The target is a DAGKc domain-containing protein from the Patescibacteria group. Its binding site is made of several strands and their neighboring loops, with a mix of hydrophobic and polar side chains.

Target sequence: MHIYIYDSYVNEKRFNSIIARVETRITDLGLNGKIIRLGIMSSLYDSIENELIKGAKTIIAVGNNSLLNQVINSVARLTALNSVNKNIPIGFIPVGNKDNEIADHLGISINEEACDILSARRVQKLDLGLINNYYFLTQATITTEGTTIEIDKNYSIEILEKGEVGVVNLPINVDLPDNIKSNAKDGVLELYIKTKNTKKFLPISTGKPNQSVFSFKKLKITNPKHSVLIDNSIKITTPVNITIANEKINLIVGKNRSF

Starting design, an 83-residue minibinder: MIRVRGLEISQEGLPDGVRFILRNGALRRVYFLPPDMTPDEFREFAREKVREVAGFELSEEELDEVVEEYAEEYAEFLRMRRQ

Predicted structure:
Amino acid sequence: MHIYIYDSYVNEKRFNSIIARVETRITDLGLNGKIIRLGIMSSLYDSIENELIKGAKTIIAVGNNSLLNQVINSVARLTALNSVNKNIPIGFIPVGNKDNEIADHLGISINEEACDILSARRVQKLDLGLINNYYFLTQATITTEGTTIEIDKNYSIEILEKGEVGVVNLPINVDLPDNIKSNAKDGVLELYIKTKNTKKFLPISTGKPNQSVFSFKKLKITNPKHSVLIDNSIKITTPVNITIANEKINLIVGKNRSF
Amino acid sequence: MIRVRGLEISQEGLPDGVRFILRNGALRRVYFLPPDMTPDEFREFAREKVREVAGFELSEEELDEVVEEYAEEYAEFLRMRRQ
């Protein structure tokens, strides 16, 4: 059985036509399943756990980046506990244009066209980042101002200019350095540091004059004033510890994906 | 402090170790070295990290000059601690 998790915002009248087309396309493709509506259920995690125990074939997020991240987190946590089949794929139906940047990188069209991606059932096993107890698919970012980075309990980095620090698993921006291999399948995370005025003598492994790229196994970020932004949706206060997660996720993706 | 083509190298003594500091542009990389390295281990460490942080190729002469300066400083730190 396919399990469709509907975000609350997709119930708004302005999405009625889109949802009708999505549900029609699901039926036309023979992908009918059970709908679970966020905001009616007592717990997303418990609902996903129960459906997996009942033999769900697919868990599909119908919404945006935020819902997809919540579904991924629930499945990853359940996988970490070895309580469910860890080969169950996650699908995504992006509804509307807002907060759906991940869809482009996954090769997933928005609205009813996403259903064709689900039907093709191209599954990719992807790495996840772990920041404290939270799993992230794409990236974690923070301002350089006031940020100290400890790499592998070996050394620290202090950044003297304004800019951005990012930890990348699957990037959602096209402006990243060419030497960041952003396929979320290589078993490593990359740390990048961008500053506005970095010139000459950049740290190694950067293809751009204003960027530095580092490999790491363990990363600690501390900033007394600013939080880390995860997957463009959730903020976590520091200190944070970041590693590649032991758990991977299976995600249904399109041919036109960035990885 | 020694400077090689914009790479700045310095070292600070602390009661319980040495901070070996490499700066390239806006980034300041700080290694804390406890007093349990031999001077030869320090030389190997320093050569590796200077090459890594520089992001350009250094001649052996440039590298030896930098590494020996701070290896001597580290060895003096070790001697002073034993007194």
């Amino acid at each position: 059985m396919h399990i469709y998790i509907y975000d609350s915002y997709v119930n708004e009248k302005r999405f009625n036509s889109i949802i009708a087309r999505v549900e029609t396309r699901i039926t036309d493709l023979g992908l009918n399943g059970k709908i679970i509506r966020l905001g009616i259920m007592s717990s997303l995690y418990d609902s996903i756990e129960n459906e997996l125990i009942k033999g769900a074939k697919t868990i599909i997020a119908v919404g945006n980046n935020s819902l997809l991240n919540q579904v991924i987190n629930s499945v990853a946590r359940l996988t970490a506990l070895n309580s469910v089949n860890k080969n169950i794929p996650i699908g995504f139906i992006p509804v509307g244009n807002k907060d759906n940047e991940i869809a482009d990188h996954l090769g997933i069209s928005i609205n009813e066209e996403a259903c064709d991606i689900l039907s093709a059932r191209r599954v990719q096993k992807l790495d996840l980042g772990l920041i404290n107890n939270y799993y992230f698919l794409t990236q974690a970012t923070i301002t350089t101002e006031g940020t100290t980075i400890e790499i592998d309990k070996n050394y620290s980095i202090e950044i003297l200019e304004k800019g951005e620090v990012g930890v990348v698993n699957l990037p959602i921006n096209v402006d990243l350095p060419d030497n960041i291999k952003s396929n979320a399948k290589d078993g490593v995370l990359e740390l990048y540091i961008k500053t506005k005025n970095t010139k000459k003598f950049l740290p190694i492994s950067t293809g751009k004059p204003n960027q530095s790229v580092f490999s790491f196994k363990k990363l600690k970020i501390t900033n007394p004033k600013h939080s880390v932004l995860i997957d463009n949706s959730i903020k976590i206060t520091t200190p944070v510890n970041i590693t590649i997660a032991n758990e991977k996720i299976n995600l249904i993706v399109g041919k036109n994906r960035s990885f | 402090m020694i400077r090689v083509r914009g790479l700045e190298i310095s070292q600070e003594g602390l009661p319980d170790g040495v901070r070996f500091i490499l700066r390239n542009g806006a980034l300041r990389r700080v290694y804390f070295l406890p007093p349990d390295m031999t001077p030869d281990e320090f030389r190997e460490f320093a050569r590796e990290k200077v090459r890594e942080v520089a992001g350009f190729e250094l001649s052996e002469e440039e590298l030896d000059e930098v590494v020996e300066e701070y290896a001597e400083e580290y060895a003096e730190f070790l001697r002073m601690r034993r007194q």

All structures and binding effects described here are predicted by computation, not measured in a laboratory. Each trial mutates the working design, meaning the best binder so far, and is compared with it.

## Trial 1: V53I

Q: Binder Val53 sits in the first helix, with no dependable contacts because the starting design has no reliable placement on the target. Does V53I enhance predicted binding?

A: No, it is essentially unaltered. The slightly larger side chain leaves the placement uncertain, and Val53 stays.

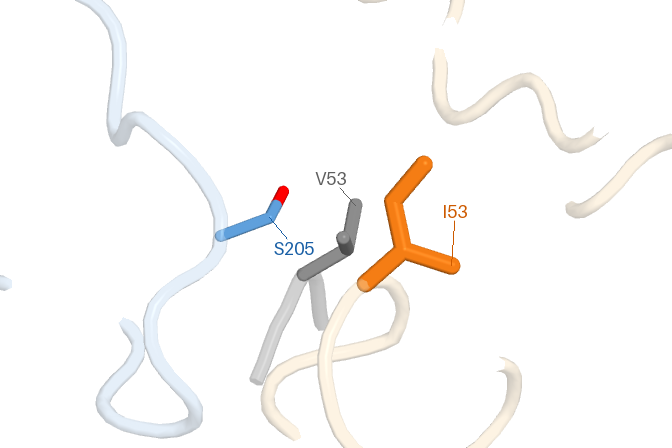
V53I is shown with target Ser205, with the old side chain gray, the new one orange and the target blue. In every panel, a dashed line is a polar contact in that particular model; some don't hold up in repeat predictions, and the text doesn't count them.

## Trial 2: Y31L

Q: Binder Tyr31, in the fourth strand, also has no defined partner. Is Y31L expected to hold the target more firmly?

A: No, about as firmly. Leucine rests against target Tyr155 in the model, but brings no advantage and is not kept.

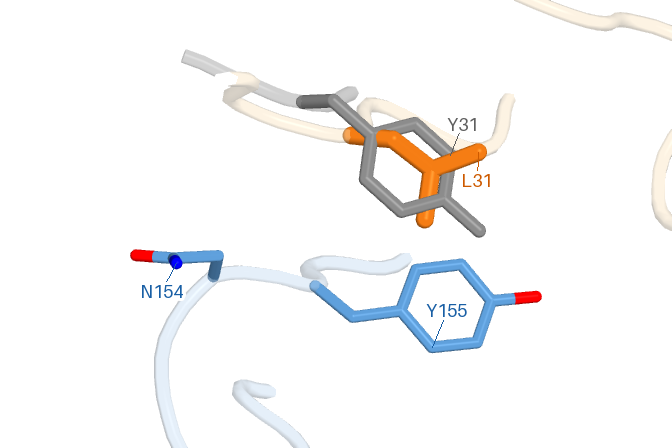
Y31L is shown with target Asn154 and Tyr155.

## Trial 3: A26Y

Q: Binder Ala26 is a loop residue without settled contacts. Should I prioritize A26Y?

A: There is no particular reason to, as predicted binding is about the same. Tyr26 forms a backbone hydrogen bond with target Leu160, touches target Glu161, Thr195, Asn210 and Gln211, and hydrogen-bonds to target Gln211 and Ser212. These contacts do not explain the lack of gain. Ala26 stays.

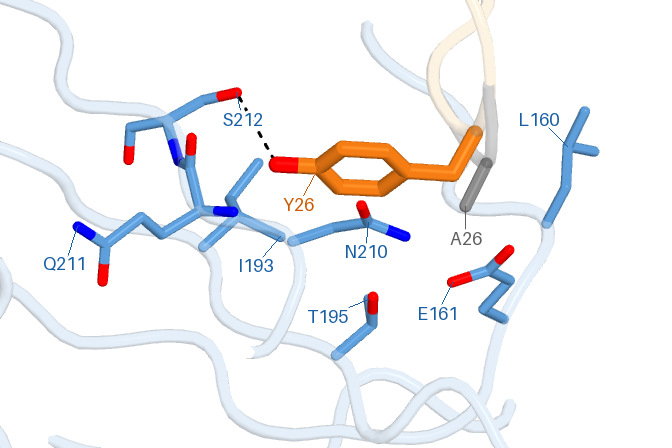
A26Y is shown with target Leu160, Glu161, Thr195, Asn210, Gln211 and Ser212.

## Trial 4: R23L

Q: Binder Arg23, in the third strand, has no established contacts. Does R23L enhance predicted binding?

A: Yes, it does. Leu23 packs against target Leu160, a nonpolar neighbor that probably suits leucine better than charged arginine. R23L enters the working design.

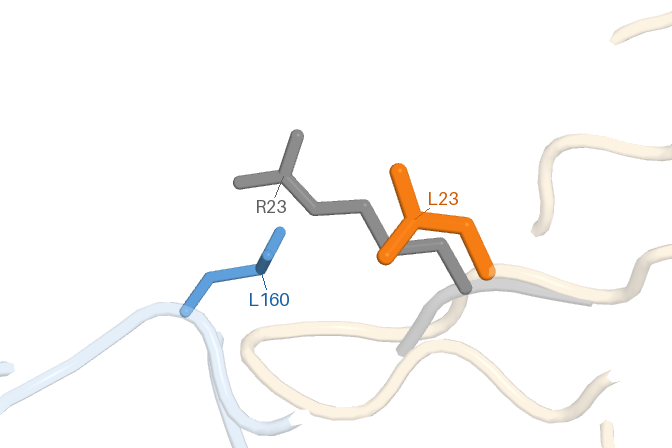
R23L is shown with target Leu160.

## Trial 5: R28Y

Q: Binder Arg28, in the fourth strand, makes a backbone hydrogen bond and a salt bridge with target Glu158. Is the target predicted to be bound more firmly with R28Y?

A: No, far less firmly, and the binder no longer has a reliable placement. Tyrosine cannot supply the positive charge for the salt bridge, which likely contributes. Arg28 stays.

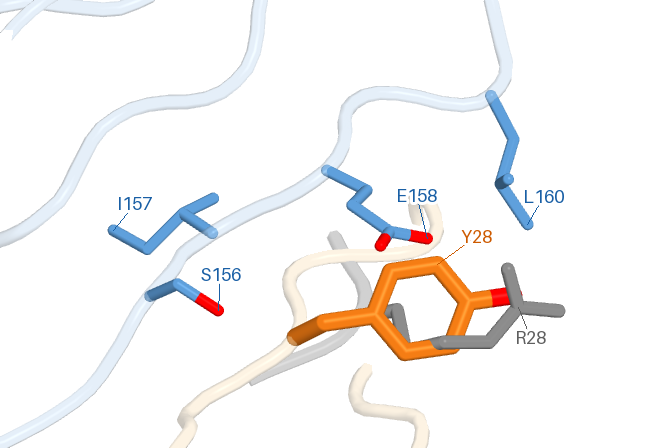
R28Y is overlaid on the earlier pose, with target Ser156, Ile157, Glu158 and Leu160.

## Trial 6: Y31L

Q: Binder Tyr31 now lies against target Tyr155. Should I prioritize Y31L in this background?

A: No, predicted binding falls sharply and the docking becomes uncertain. Contact between the aromatic rings may help seat the strand. The same mutation was neutral in trial 2, perhaps because there was no settled interface to lose. Tyr31 stays.

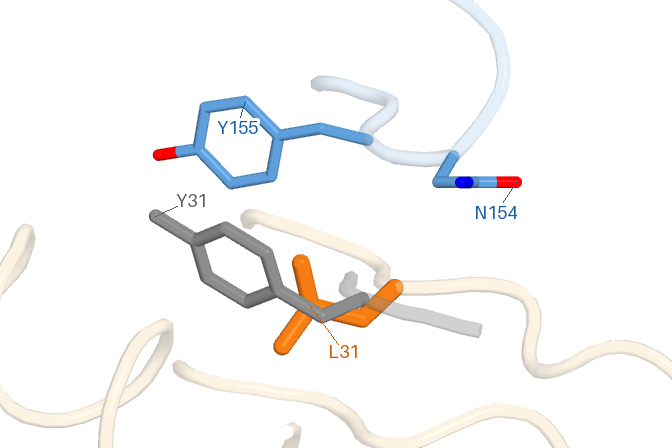
Y31L is shown with target Asn154 and Tyr155.

## Trial 7: R29Y

Q: Binder Arg29, in the fourth strand, contacts target Tyr155 and Phe214. Is modelled binding enhanced by R29Y?

A: Yes, it is enhanced. Tyr29 keeps both partners and adds target Ile157. A ring probably fits this aromatic, hydrophobic patch better than a charged group. R29Y is carried forward.

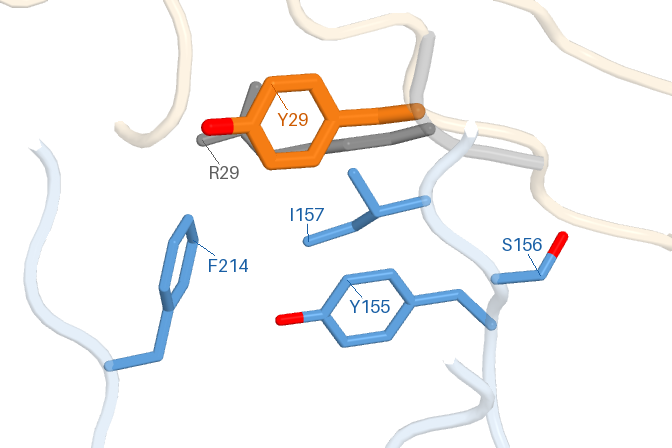
R29Y is shown with target Tyr155, Ser156, Ile157 and Phe214.

## Trial 8: L23F and A26D

Q: Binder Leu23 touches target Leu160. Binder Ala26 shares a backbone hydrogen bond with that residue and contacts target Glu161 and Thr195. Are L23F and A26D together expected to give a firmer hold?

A: No, a much weaker one, with no dependable bound arrangement. Aspartate may repel target Glu161, or phenylalanine may be too bulky, but the pair does not separate these effects. Neither is kept.

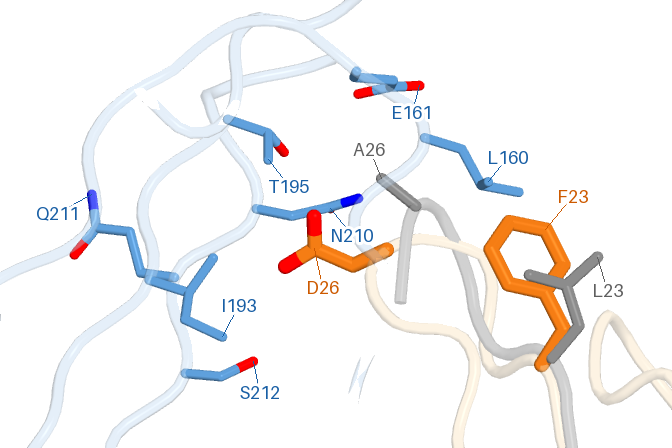
L23F and A26D are overlaid on the earlier pose, with target residues including Leu160, Glu161 and Thr195.

## Trial 9: R28L

Q: Binder Arg28 engages target Glu158 through packing, a backbone hydrogen bond and a salt bridge. Should I prioritize R28L?

A: No, predicted binding falls. Leucine preserves only the backbone bond. Together with R28Y, this suggests that the charge pairing matters, and Arg28 stays.

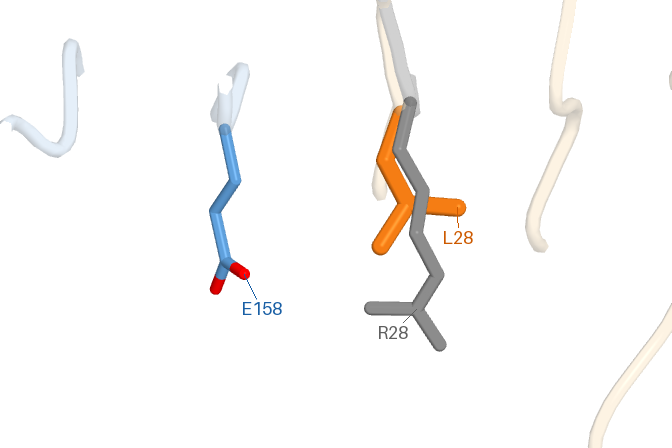
R28L is shown with target Glu158.

## Trial 10: L27Q

Q: Binder Leu27, in the fourth strand, nestles among target Ile157, Ile159, Ile193 and Phe214. Does L27Q enhance computed binding?

A: No, it is greatly diminished, and the binder's position becomes unclear. Burying a polar amide among these hydrophobic side chains is probably costly. Leu27 stays.

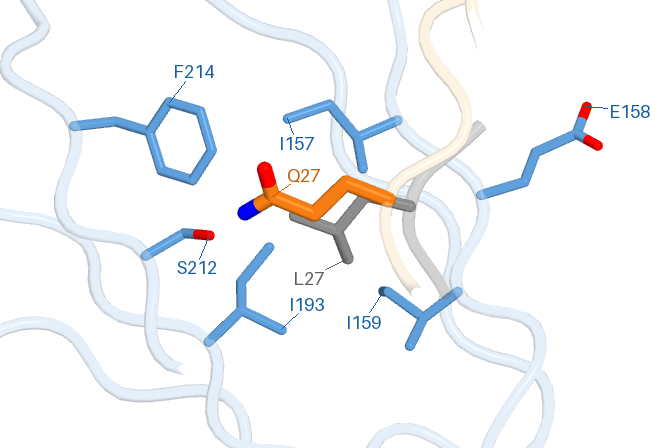
L27Q is overlaid on the earlier pose, with target residues including Ile157, Ile159, Ile193 and Phe214.

## Trial 11: V30I

Q: Binder Val30, in the fourth strand, pairs its backbone with that of target Ser156. Is V30I predicted to hold the target more firmly?

A: Yes, more firmly. Ile30 keeps the hydrogen bond and reaches target Glu158, while binder Arg28 loses its packing there but retains the salt bridge. The extra reach may account for the gain. V30I joins the working design.

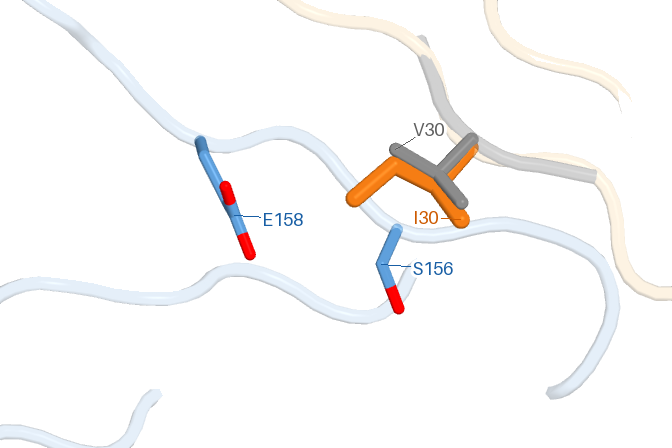
V30I is shown with target Ser156 and Glu158.

## Trial 12: G25W

Q: Binder Gly25, in a loop, only grazes target Lys200 and Phe201. Should I prioritize G25W?

A: No, predicted binding drops steeply, and no trustworthy complex emerges. The loop may lack room for tryptophan or need glycine's backbone flexibility. Gly25 stays.

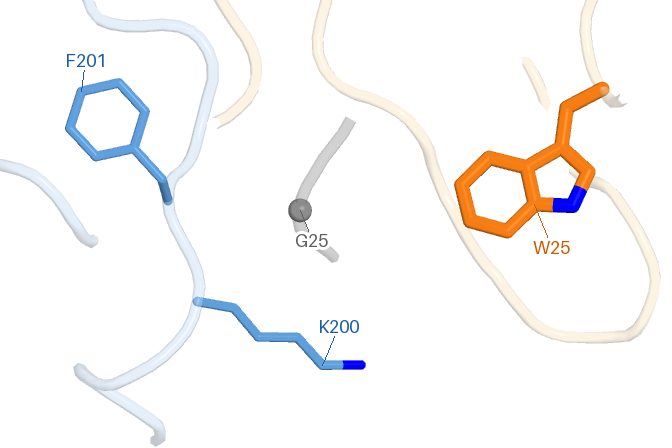
G25W is overlaid on the earlier pose, with target Lys200 and Phe201.

## Trial 13: A26Y and R28G

Q: Binder Ala26 bonds to the backbone of target Leu160 and touches target Glu161. Binder Arg28 has its backbone bond and salt bridge to target Glu158 and leans on target Leu160. Do A26Y and R28G together enhance predicted binding?

A: No, it is greatly diminished, and the binder cannot be placed reliably. Losing arginine is a plausible cause given trials 5 and 9, though tyrosine could also hurt in this background. Neither is kept.

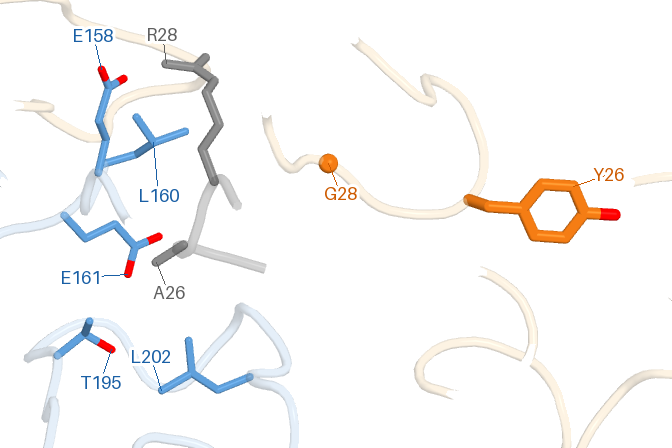
A26Y and R28G are overlaid on the earlier pose, with target Glu158, Leu160, Glu161, Thr195 and Leu202.

## Trial 14: N24Q

Q: Binder Asn24, in the third strand, lightly brushes target Phe201 and Pro203. Is the target expected to be bound more firmly with N24Q?

A: No, about as firmly. The binder shifts and Gln24 finds no consistent partner, suggesting that those light contacts contribute little here. Asn24 stays.

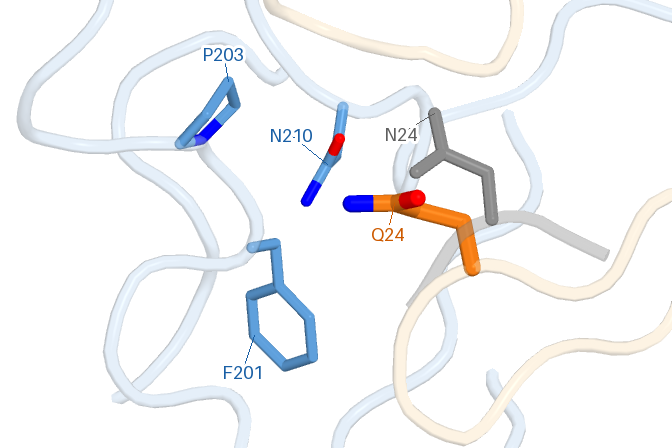
N24Q is shown with target Phe201, Pro203 and Asn210.

## Trial 15: Y29F and I30H

Q: Binder Tyr29 contacts target Tyr155, Ile157, Pro203 and Phe214. Binder Ile30 bonds to the backbone of target Ser156 and touches target Glu158. Should I prioritize Y29F with I30H?

A: Yes, predicted binding rises. Phe29 keeps the ring's partners and adds target Ile204. His30 keeps the backbone bond and trades packing for a hydrogen bond to target Glu158.

Elsewhere, binder Asn24 now packs against target Phe201, binder Ala26 bonds to that residue's backbone, and binder Leu27 gains target Pro203 while losing Phe214. Binder Leu23 and Arg28 both lose contact with target Leu160. A less polar ring and a polar partner for the glutamate may both help, but neither mutation is tested alone. Both are kept.

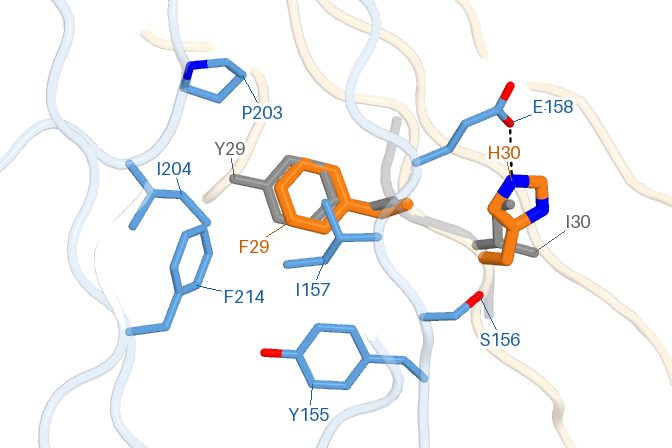
Y29F and I30H are shown with target Tyr155, Ser156, Ile157, Glu158, Pro203, Ile204 and Phe214.

## What the target wants

The best design comes from trial 15 and differs from the start by R23L, R29F and V30H. It is predicted to bind far better than the start, with a confidently modelled interface.

Final sequence: MIRVRGLEISQEGLPDGVRFILLNGALRFHYFLPPDMTPDEFREFAREKVREVAGFELSEEELDEVVEEYAEEYAEFLRMRRQ

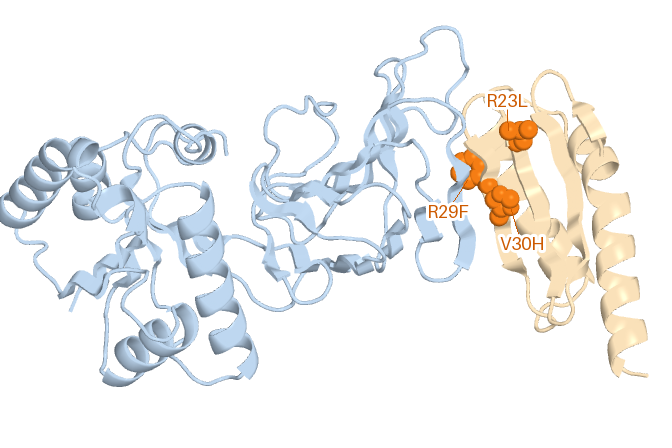
The final complex is shown with the target pale blue, the binder pale orange and the side chains that differ from the start as orange spheres.

The predictions favor an interface carried by binder positions 26 to 31, with backbone hydrogen bonds from positions 26, 28 and 30 to target Leu160, Glu158 and Ser156, respectively.

Side-chain preferences alternate along this stretch. On one face, the models favor leucine at binder position 27 against target Ile157, Ile159 and Ile193, and aromatic rings at 29 and 31 against target Tyr155. On the other, they favor arginine at 28 to pair with target Glu158, and a side chain at 30 that reaches the same glutamate: isoleucine or, alongside Phe29, histidine. Leucine is preferred to arginine at binder position 23, although its direct contact is absent from the final model.

The predictions argue against removing the binder's positive charge at 28, putting polar glutamine at 27, replacing the ring at 31 with leucine, or placing bulky tryptophan at 25. Alanine remains the safest choice at 26, since tyrosine alone brings no gain and aspartate appears only in an unfavorable pair with L23F.